Substitutions in a nanobody directed at the Pseudomonas chaperone ShcA

The nanobody covers a stretch of beta sheet on ShcA, a type III secretion chaperone from Pseudomonas, together with the adjoining loops. The strands present several hydrophobic side chains, while the loops are largely polar or charged. All structures and effects come from computed models and their comparison, and none is measured.

Target sequence: MSSLFYKTLLDDFSRSMEMHALVFDDKGACNLIIDKAFALTLLRDDTHQRLLLIGLLEPHEDLPLQRLLAGALNPLVNAGPGIGWDDQSGLYHAYQSIPREKVSVEMLKLEIAGLVEWMRCWREART

Starting nanobody sequence: QVQLQESGGGLVQPGGSLRLSCAASGFTSNWLIDSWVRQAPGEGREWVSSIIRITGRTYYADSVKGRFTIARDNVKNTLYLLMDSLKSDDTAVYYCARQDPGGISSSWGQGTQVTVSS

Computed backbone of the complex, before any changes:
């Protein structure tokens, strides 16, 4: 594990967020709950030298697939998060990645906040 | 390490009902999703239903909507699948799972057989 960097990152991030110490598990994953409402996983991808942020989408009942795909595509402006469907849980997730060379506590804070805000807007669009 | 054990399967006639249970024991890990998945003989695994731990929202495959209900009893640490209006196509081994977003880390039960036949 390139492991001292990521351990230090999570220690510093945890401290700055006034959270319990965070650790990656043996699969390189770390689960977070933001604002007691938004579930995210941080995932190390050492093979591609990046940190993945994976947010669970909780849409209202009949979320149309075309709308999900449209929300993920904006190549001319700022791309939204990537959208994936997990056929073992039947749920969609949104993800962003941070290249290893750009990973920092401040970048992690910014990317988490952006992903959560996207997830919040998505969840709240129907109510 | 969490251990999951399904129960409540059996032989039932078409149109009948069953309630599956999934009891969790051992250390509770930080999990986010409870799911039921089934596998019929000679077929791949088919997702059936999920419930989100923190919000309680439920999701169903089209093939079971209106007939199956997923529920979780947090006091008993038990996941349920209430199956009504059963059809022969519902014949399968049913597994429960605890998962994180994207399916990166999962704990699976051993499965319980449901057979719908006259």
């Amino acid at each position: 594990m390139s492991s001292l960097f990521y351990k230090t990152l999570l220690d510093d991030f945890s401290r700055s967020m006034e959270m319990h110490a965070l650790v990656f598990d043996d699969k390189g994953a770390c689960n977070l709950i933001i604002d007691k409402a938004f579930a995210l996983t941080l995932l190390r991808d050492d093979t591609h030298q990046r940190l993945l942020l994976i947010g669970l989408l909780e849409p209202h009942e009949d979320l149309p697939l075309q709308r999900l795909l449209a929300g993920a595509l904006n190549p001319l402006v700022n791309a939204g998060p990537g959208i994936g469907w997990d056929d073992q849980s039947g749920l969609y997730h949104a993800y962003q990645s941070i290249p290893r060379e750009k990973v920092s506590v401040e970048m992690l804070k910014l990317e988490i906040a952006g992903l959560v805000e996207w997830m919040r807007c998505w969840r709240e669009a129907r109510t | 390490q969490v251990q999951l054990q399904e129960s409540g399967g059996g032989l039932v006639q078409p149109g009948g009902s069953l309630r599956l249970s999934c009891a969790a024991s051992g250390f509770t890990s930080n999990w986010l999703i409870d799911s039921w998945v089934r596998q019929a003989p000679g077929e791949g695994r088919e997702w059936v239903s999920s419930i989100i731990r923190i919000t309680g929202r439920t999701y169903y495959a089209d093939s079971v909507k209106g007939r199956f209900t997923i529920a979780r009893d947090n006091v008993k640490n038990t996941l349920y699948l209430l199956m009504d209006s059963l059809k022969s196509d519902d014949t399968a081994v049913y597994y429960c799972a605890r998962q994180d977003p994207g399916g990166i880390s999962s704990s699976w039960g051993q499965g319980t057989q449901v057979t719908v036949s006259s």

Residues are numbered sequentially along each chain, without an antibody numbering scheme. Each trial modifies the template, meaning the best design so far.

Trial 1. G102->K replaces a CDR3 glycine that only grazes target D86 and H93. Judged against the template, the variant's predicted hold on the target is looser. The lysine cannot be placed reliably, but a long, charged side chain may not fit so near the sheet.

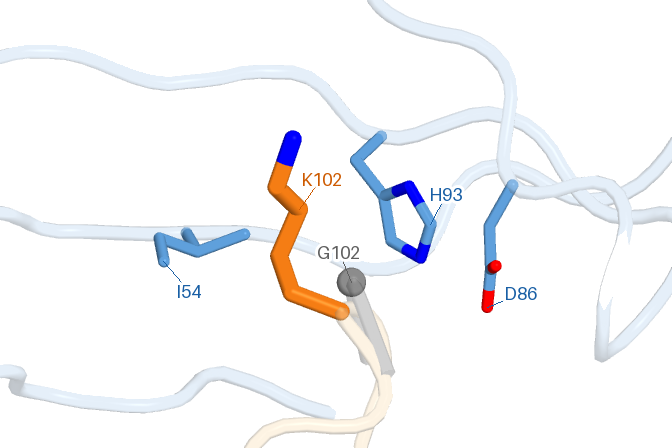
G102->K beside target I54, D86 and H93, with the old side chain gray, the new one orange and target residues blue. Throughout, dashed lines are the polar contacts of just the one model drawn; only those that persist from model to model count as bonds in the text.

Trial 2. T55->M changes a CDR2 threonine that hydrogen-bonds to target E58 and rests against it. The substitution is predicted to reduce binding. No dependable pose emerges, though methionine presumably cannot replace the hydroxyl as a donor to the carboxylate.

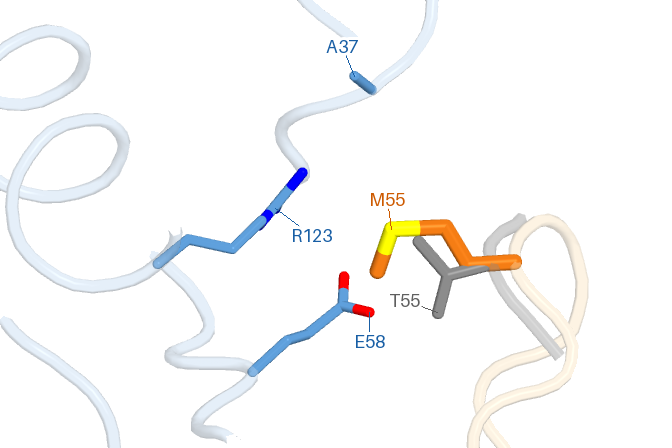
T55->M, with the variant laid onto the template's pose, near target A37, E58 and R123.

Trial 3. R57->Y removes a CDR2 arginine that hydrogen-bonds to the backbone of target P59. The model classes it as affinity-reducing. Its contacts are uncertain, but the bulky tyrosine ring may suit this loop less well than a flexible arginine does.

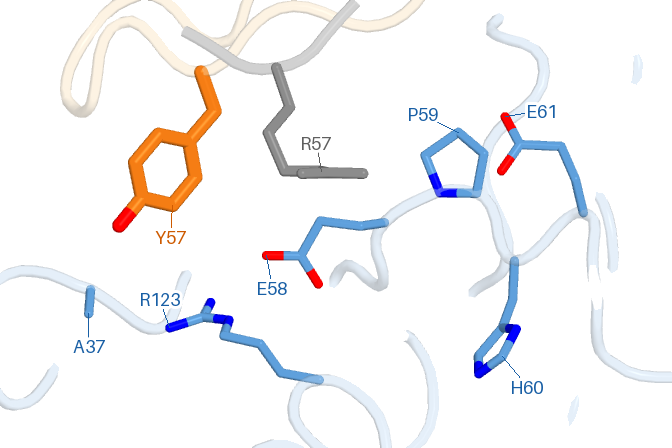
R57->Y with target A37, E58, P59, H60, E61 and R123.

Trial 4. T55->V + P101->R alters the threonine bonded to target E58 and a CDR3 proline lying against target L56. The variant's computed affinity comes out behind the template's. Neither new residue is placed with confidence. Valine lacks the hydroxyl and arginine may crowd the sheet, but their effects cannot be separated.

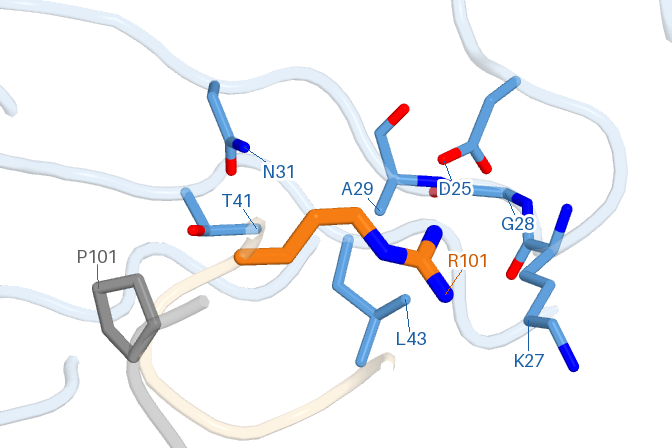
P101->R, with the variant laid onto the template's pose, near target D25, K27, N31, T41 and L43.

Trial 5. I52->L + I54->L changes two CDR2 residues, the first touching target L56, E58 and L91, the second target I33 and A37. The expected effect is to reduce binding. The new geometry is unresolved. Since size and hydrophobicity are conserved, side-chain shape probably matters at one or both positions.

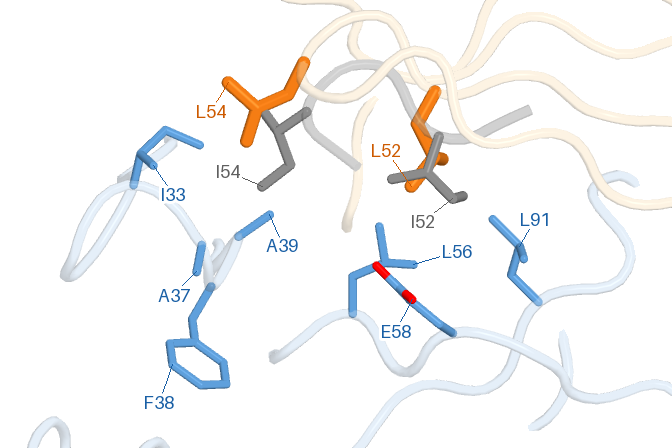
I52->L + I54->L among target I33, A37, L56, E58 and L91.

Trial 6. I33->V shortens a CDR1 residue seated against target L56, S89 and L91. This variant is a weaker predicted binder than the template. It yields no reliable pose, but the missing carbon may leave a gap over the two leucines.

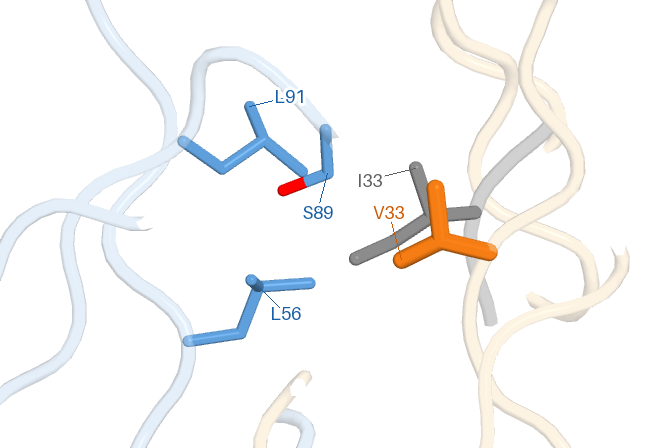
I33->V facing target L56, S89 and L91.

Trial 7. Y59->R replaces a CDR2 tyrosine that lies against target P59 and L91 and hydrogen-bonds to the P59 backbone. The modelled hold is neither firmer nor looser. Arginine keeps both packing contacts and bonds to the backbone of target G90 instead, while binder I54 reaches target A39 and binder D100 bonds to target N31. Its long stem and polar tip apparently stand in for tyrosine.

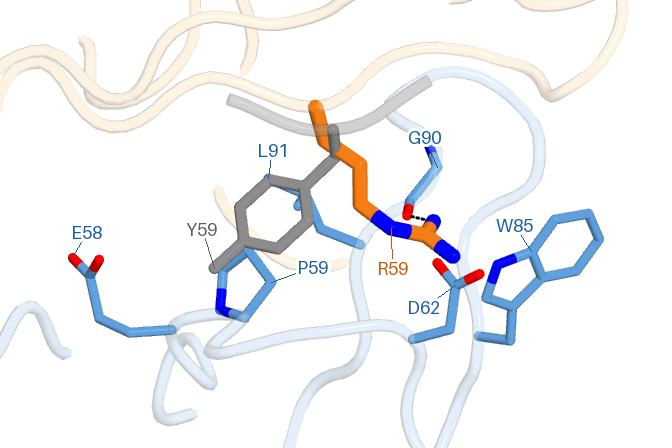
Y59->R with target E58, P59, G90 and L91.

Trial 8. N30->D changes a CDR1 residue whose backbone hydrogen-bonds to target N31. The prediction is no appreciable change in binding. Aspartate still bonds to target N31. Elsewhere, binder R57 gains a salt bridge to target E58 but nears the like charge of target R123, and binder T55 and Y59 lose hydrogen bonds. These shifts may cancel.

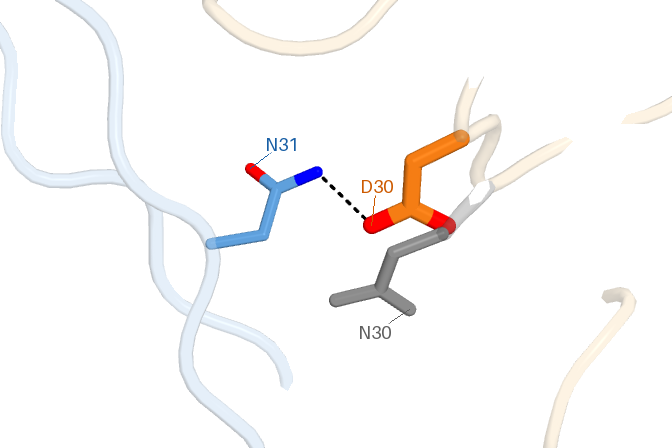
N30->D beside target N31.

Trial 9. R57->H again replaces the arginine bonded to the backbone of target P59. It is modelled as affinity-neutral. Histidine and binder Y59 both hydrogen-bond to target E58, while CDR1 loses some contacts. The compact ring's bond to the glutamate may explain why it is tolerated where tyrosine is not.

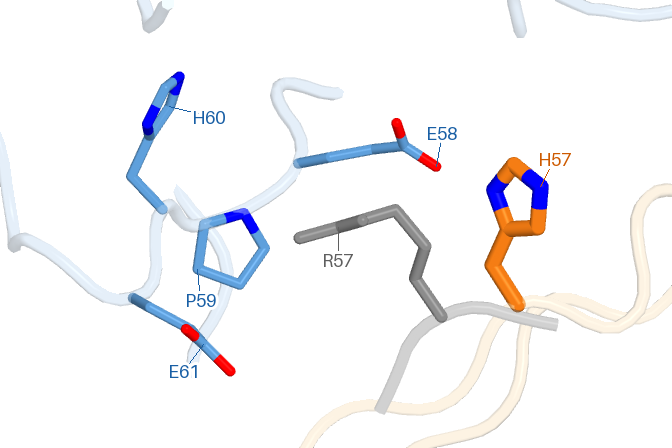
R57->H along target E58, P59, H60 and E61.

Trial 10. I52->W enlarges the CDR2 residue resting on target L56, E58 and L91. Predicted affinity falls far behind the template's. No trustworthy arrangement is found, and the likeliest reading is that an indole is too large for this site.

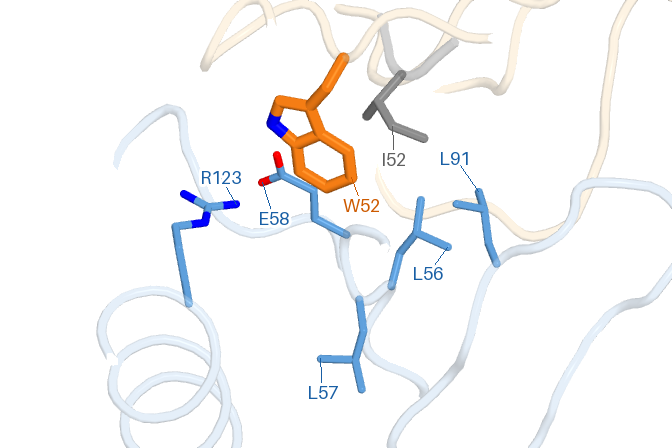
I52->W among target L56, L57, E58, L91 and R123.

Trial 11. R53->L replaces a CDR2 arginine that just brushes target I33. In the model, this leaves binding as it was. Leucine makes no consistent contact, which suggests a peripheral position. Binder W31 meets target I33 and binder R57 pairs with target E58, but other CDR1 contacts lapse. The starting design remains the template.

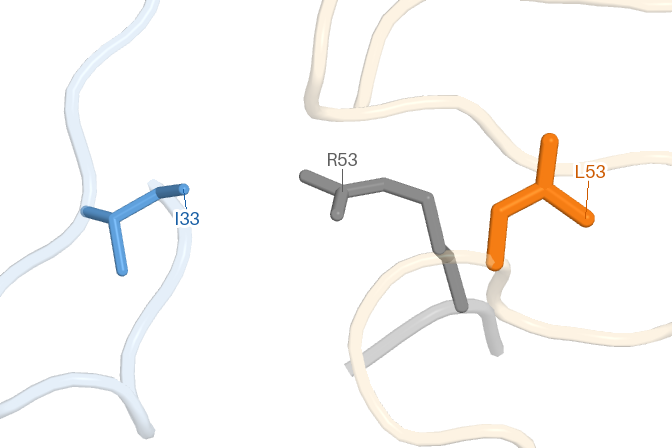
R53->L near target I33.

Trial 12. P101->A replaces the CDR3 proline lying against target L56. The variant is a stronger predicted binder and becomes the template. Alanine touches target I54, and its backbone hydrogen-bonds to target T41. Nearby, binder Q99 bonds to target D86 and Q88, and the backbone of binder G102 to target H93. Removing the proline ring frees a backbone NH and probably lets the loop settle onto the sheet, provided the replacement is small.

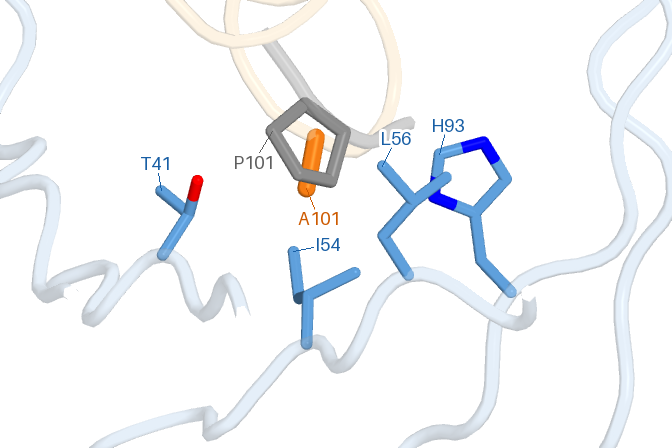
P101->A with target T41, I54, L56 and H93.

Trial 13. Q99->H changes the CDR3 glutamine that now hydrogen-bonds to target D86 and Q88. The computed hold is firmer than the template's, and the substitution is kept. Histidine gives up those bonds and lies against target Q88 and S89, while binder S35 gains a bond to the backbone of target Q88. A better fit against this loop may outweigh the lost bonds.

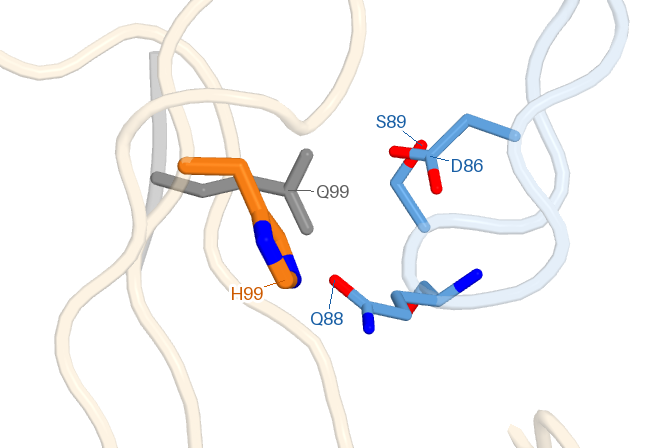
Q99->H beside target D86, Q88 and S89.

Trial 14. I54->V trims the CDR2 residue touching target I33 and A37. It is predicted to enhance binding and is carried forward. Valine retains both contacts and adds target K36, perhaps because a shorter side chain that is still beta-branched allows a closer approach.

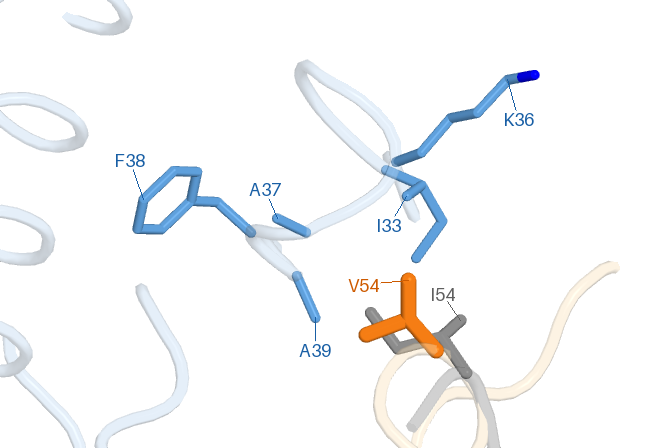
I54->V with target I33, K36, A37, F38 and A39.

Trial 15. G102->A adds a methyl group to the CDR3 glycine that skims target I54, D86 and H93. The model rates it affinity-neutral, so the template keeps glycine. Alanine sits against target I54 and H93, but among other shifts binder I52 leaves target L91 and binder Y59 loses a bond to target E58. The site seems to accept a methyl more readily than a lysine.

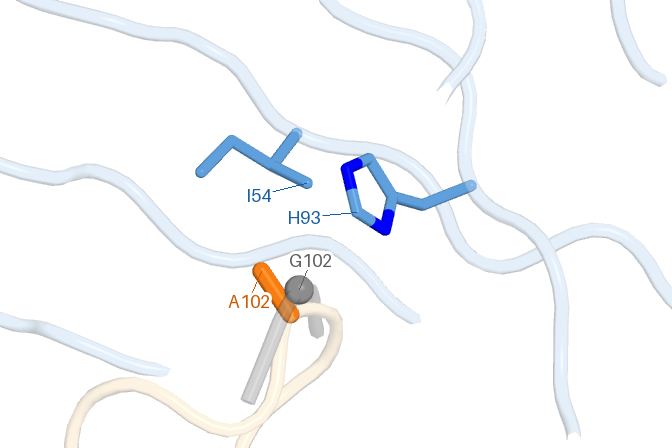
G102->A facing target I54 and H93.

Trial 16. I52->V + T55->N alters the CDR2 isoleucine on target L56, E58 and L91 and the threonine bonded to target E58. Computed affinity comes out ahead, and both substitutions enter the template. Valine keeps target L56 and E58, asparagine preserves the hydrogen bond, and binder H99 gains one to the backbone of target Q88. The local contacts do not clearly explain the gain, and neither substitution can be credited alone.

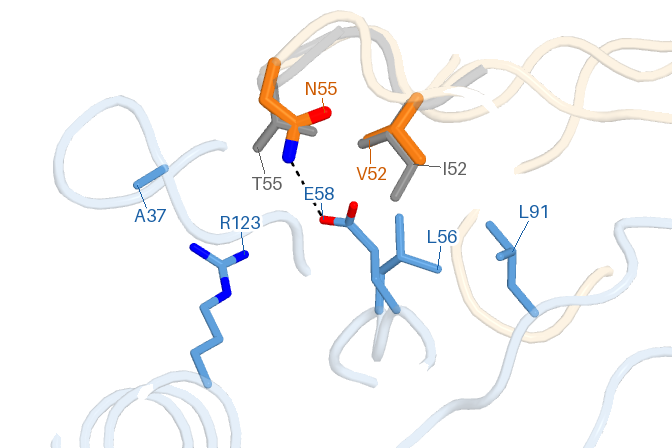
I52->V + T55->N with target A37, L56, E58, L91 and R123.

Trial 17. A101->P restores proline where the binder's alanine touches target I54 and L56 and bonds through its backbone to target T41. The predicted effect is to reduce binding sharply, so alanine stays. Proline touches only target T41, without the hydrogen bond, and binder D100 loses its contact there. This supports the inference that the position needs a free backbone NH or a conformation that proline forbids.

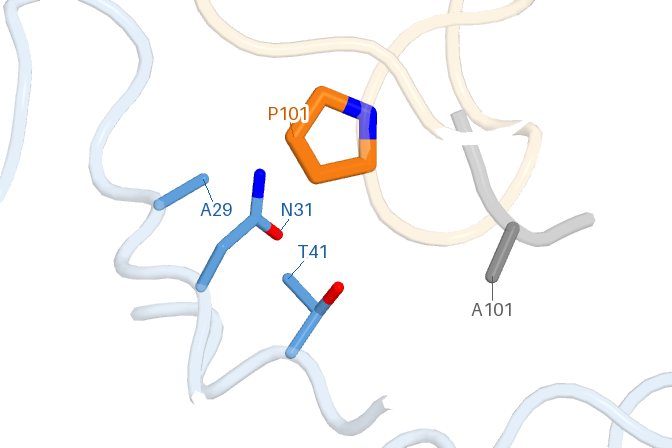
A101->P, with the template laid onto the variant's pose, near target A29, N31 and T41.

The best design is that of trial 16, which carries I52->V + I54->V + T55->N + Q99->H + P101->A. It is predicted to bind far better than the starting nanobody, and its interface is modelled with confidence.

Final sequence: QVQLQESGGGLVQPGGSLRLSCAASGFTSNWLIDSWVRQAPGEGREWVSSIVRVNGRTYYADSVKGRFTIARDNVKNTLYLLMDSLKSDDTAVYYCARHDAGGISSSWGQGTQVTVSS

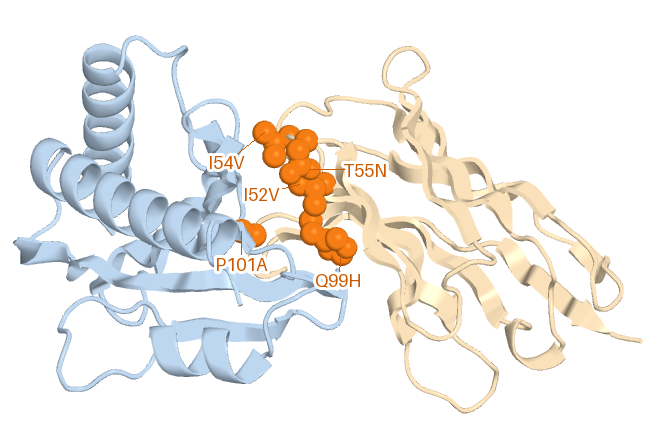
The whole final complex, with the target pale blue, the binder pale orange and side chains that differ from the start as orange spheres.

On the target's strands, the predictions favor compact hydrophobic side chains of closely matched size. Binder position 33 prefers isoleucine to valine over target L56 and L91, whereas position 54 prefers valine beside target I33 and A37. Valine also serves at binder 52, though it is tested only alongside N55. Binder 101 does best as alanine, which touches target I54 and L56 while its backbone bonds to target T41.

At the target's loops, the predictions favor polar partners. Binder N55, R57 and Y59 converge on target E58, and binder S35, W47, S50 and H99 bond to the backbone of target Q88 and S89. The substitutions tried at binder 30, 53 and 59 make little predicted difference. The binder residues most disfavored are proline at 101 and tryptophan at 52, followed by lysine at 102, methionine at 55, tyrosine at 57, valine at 33 and paired leucines at 52 and 54.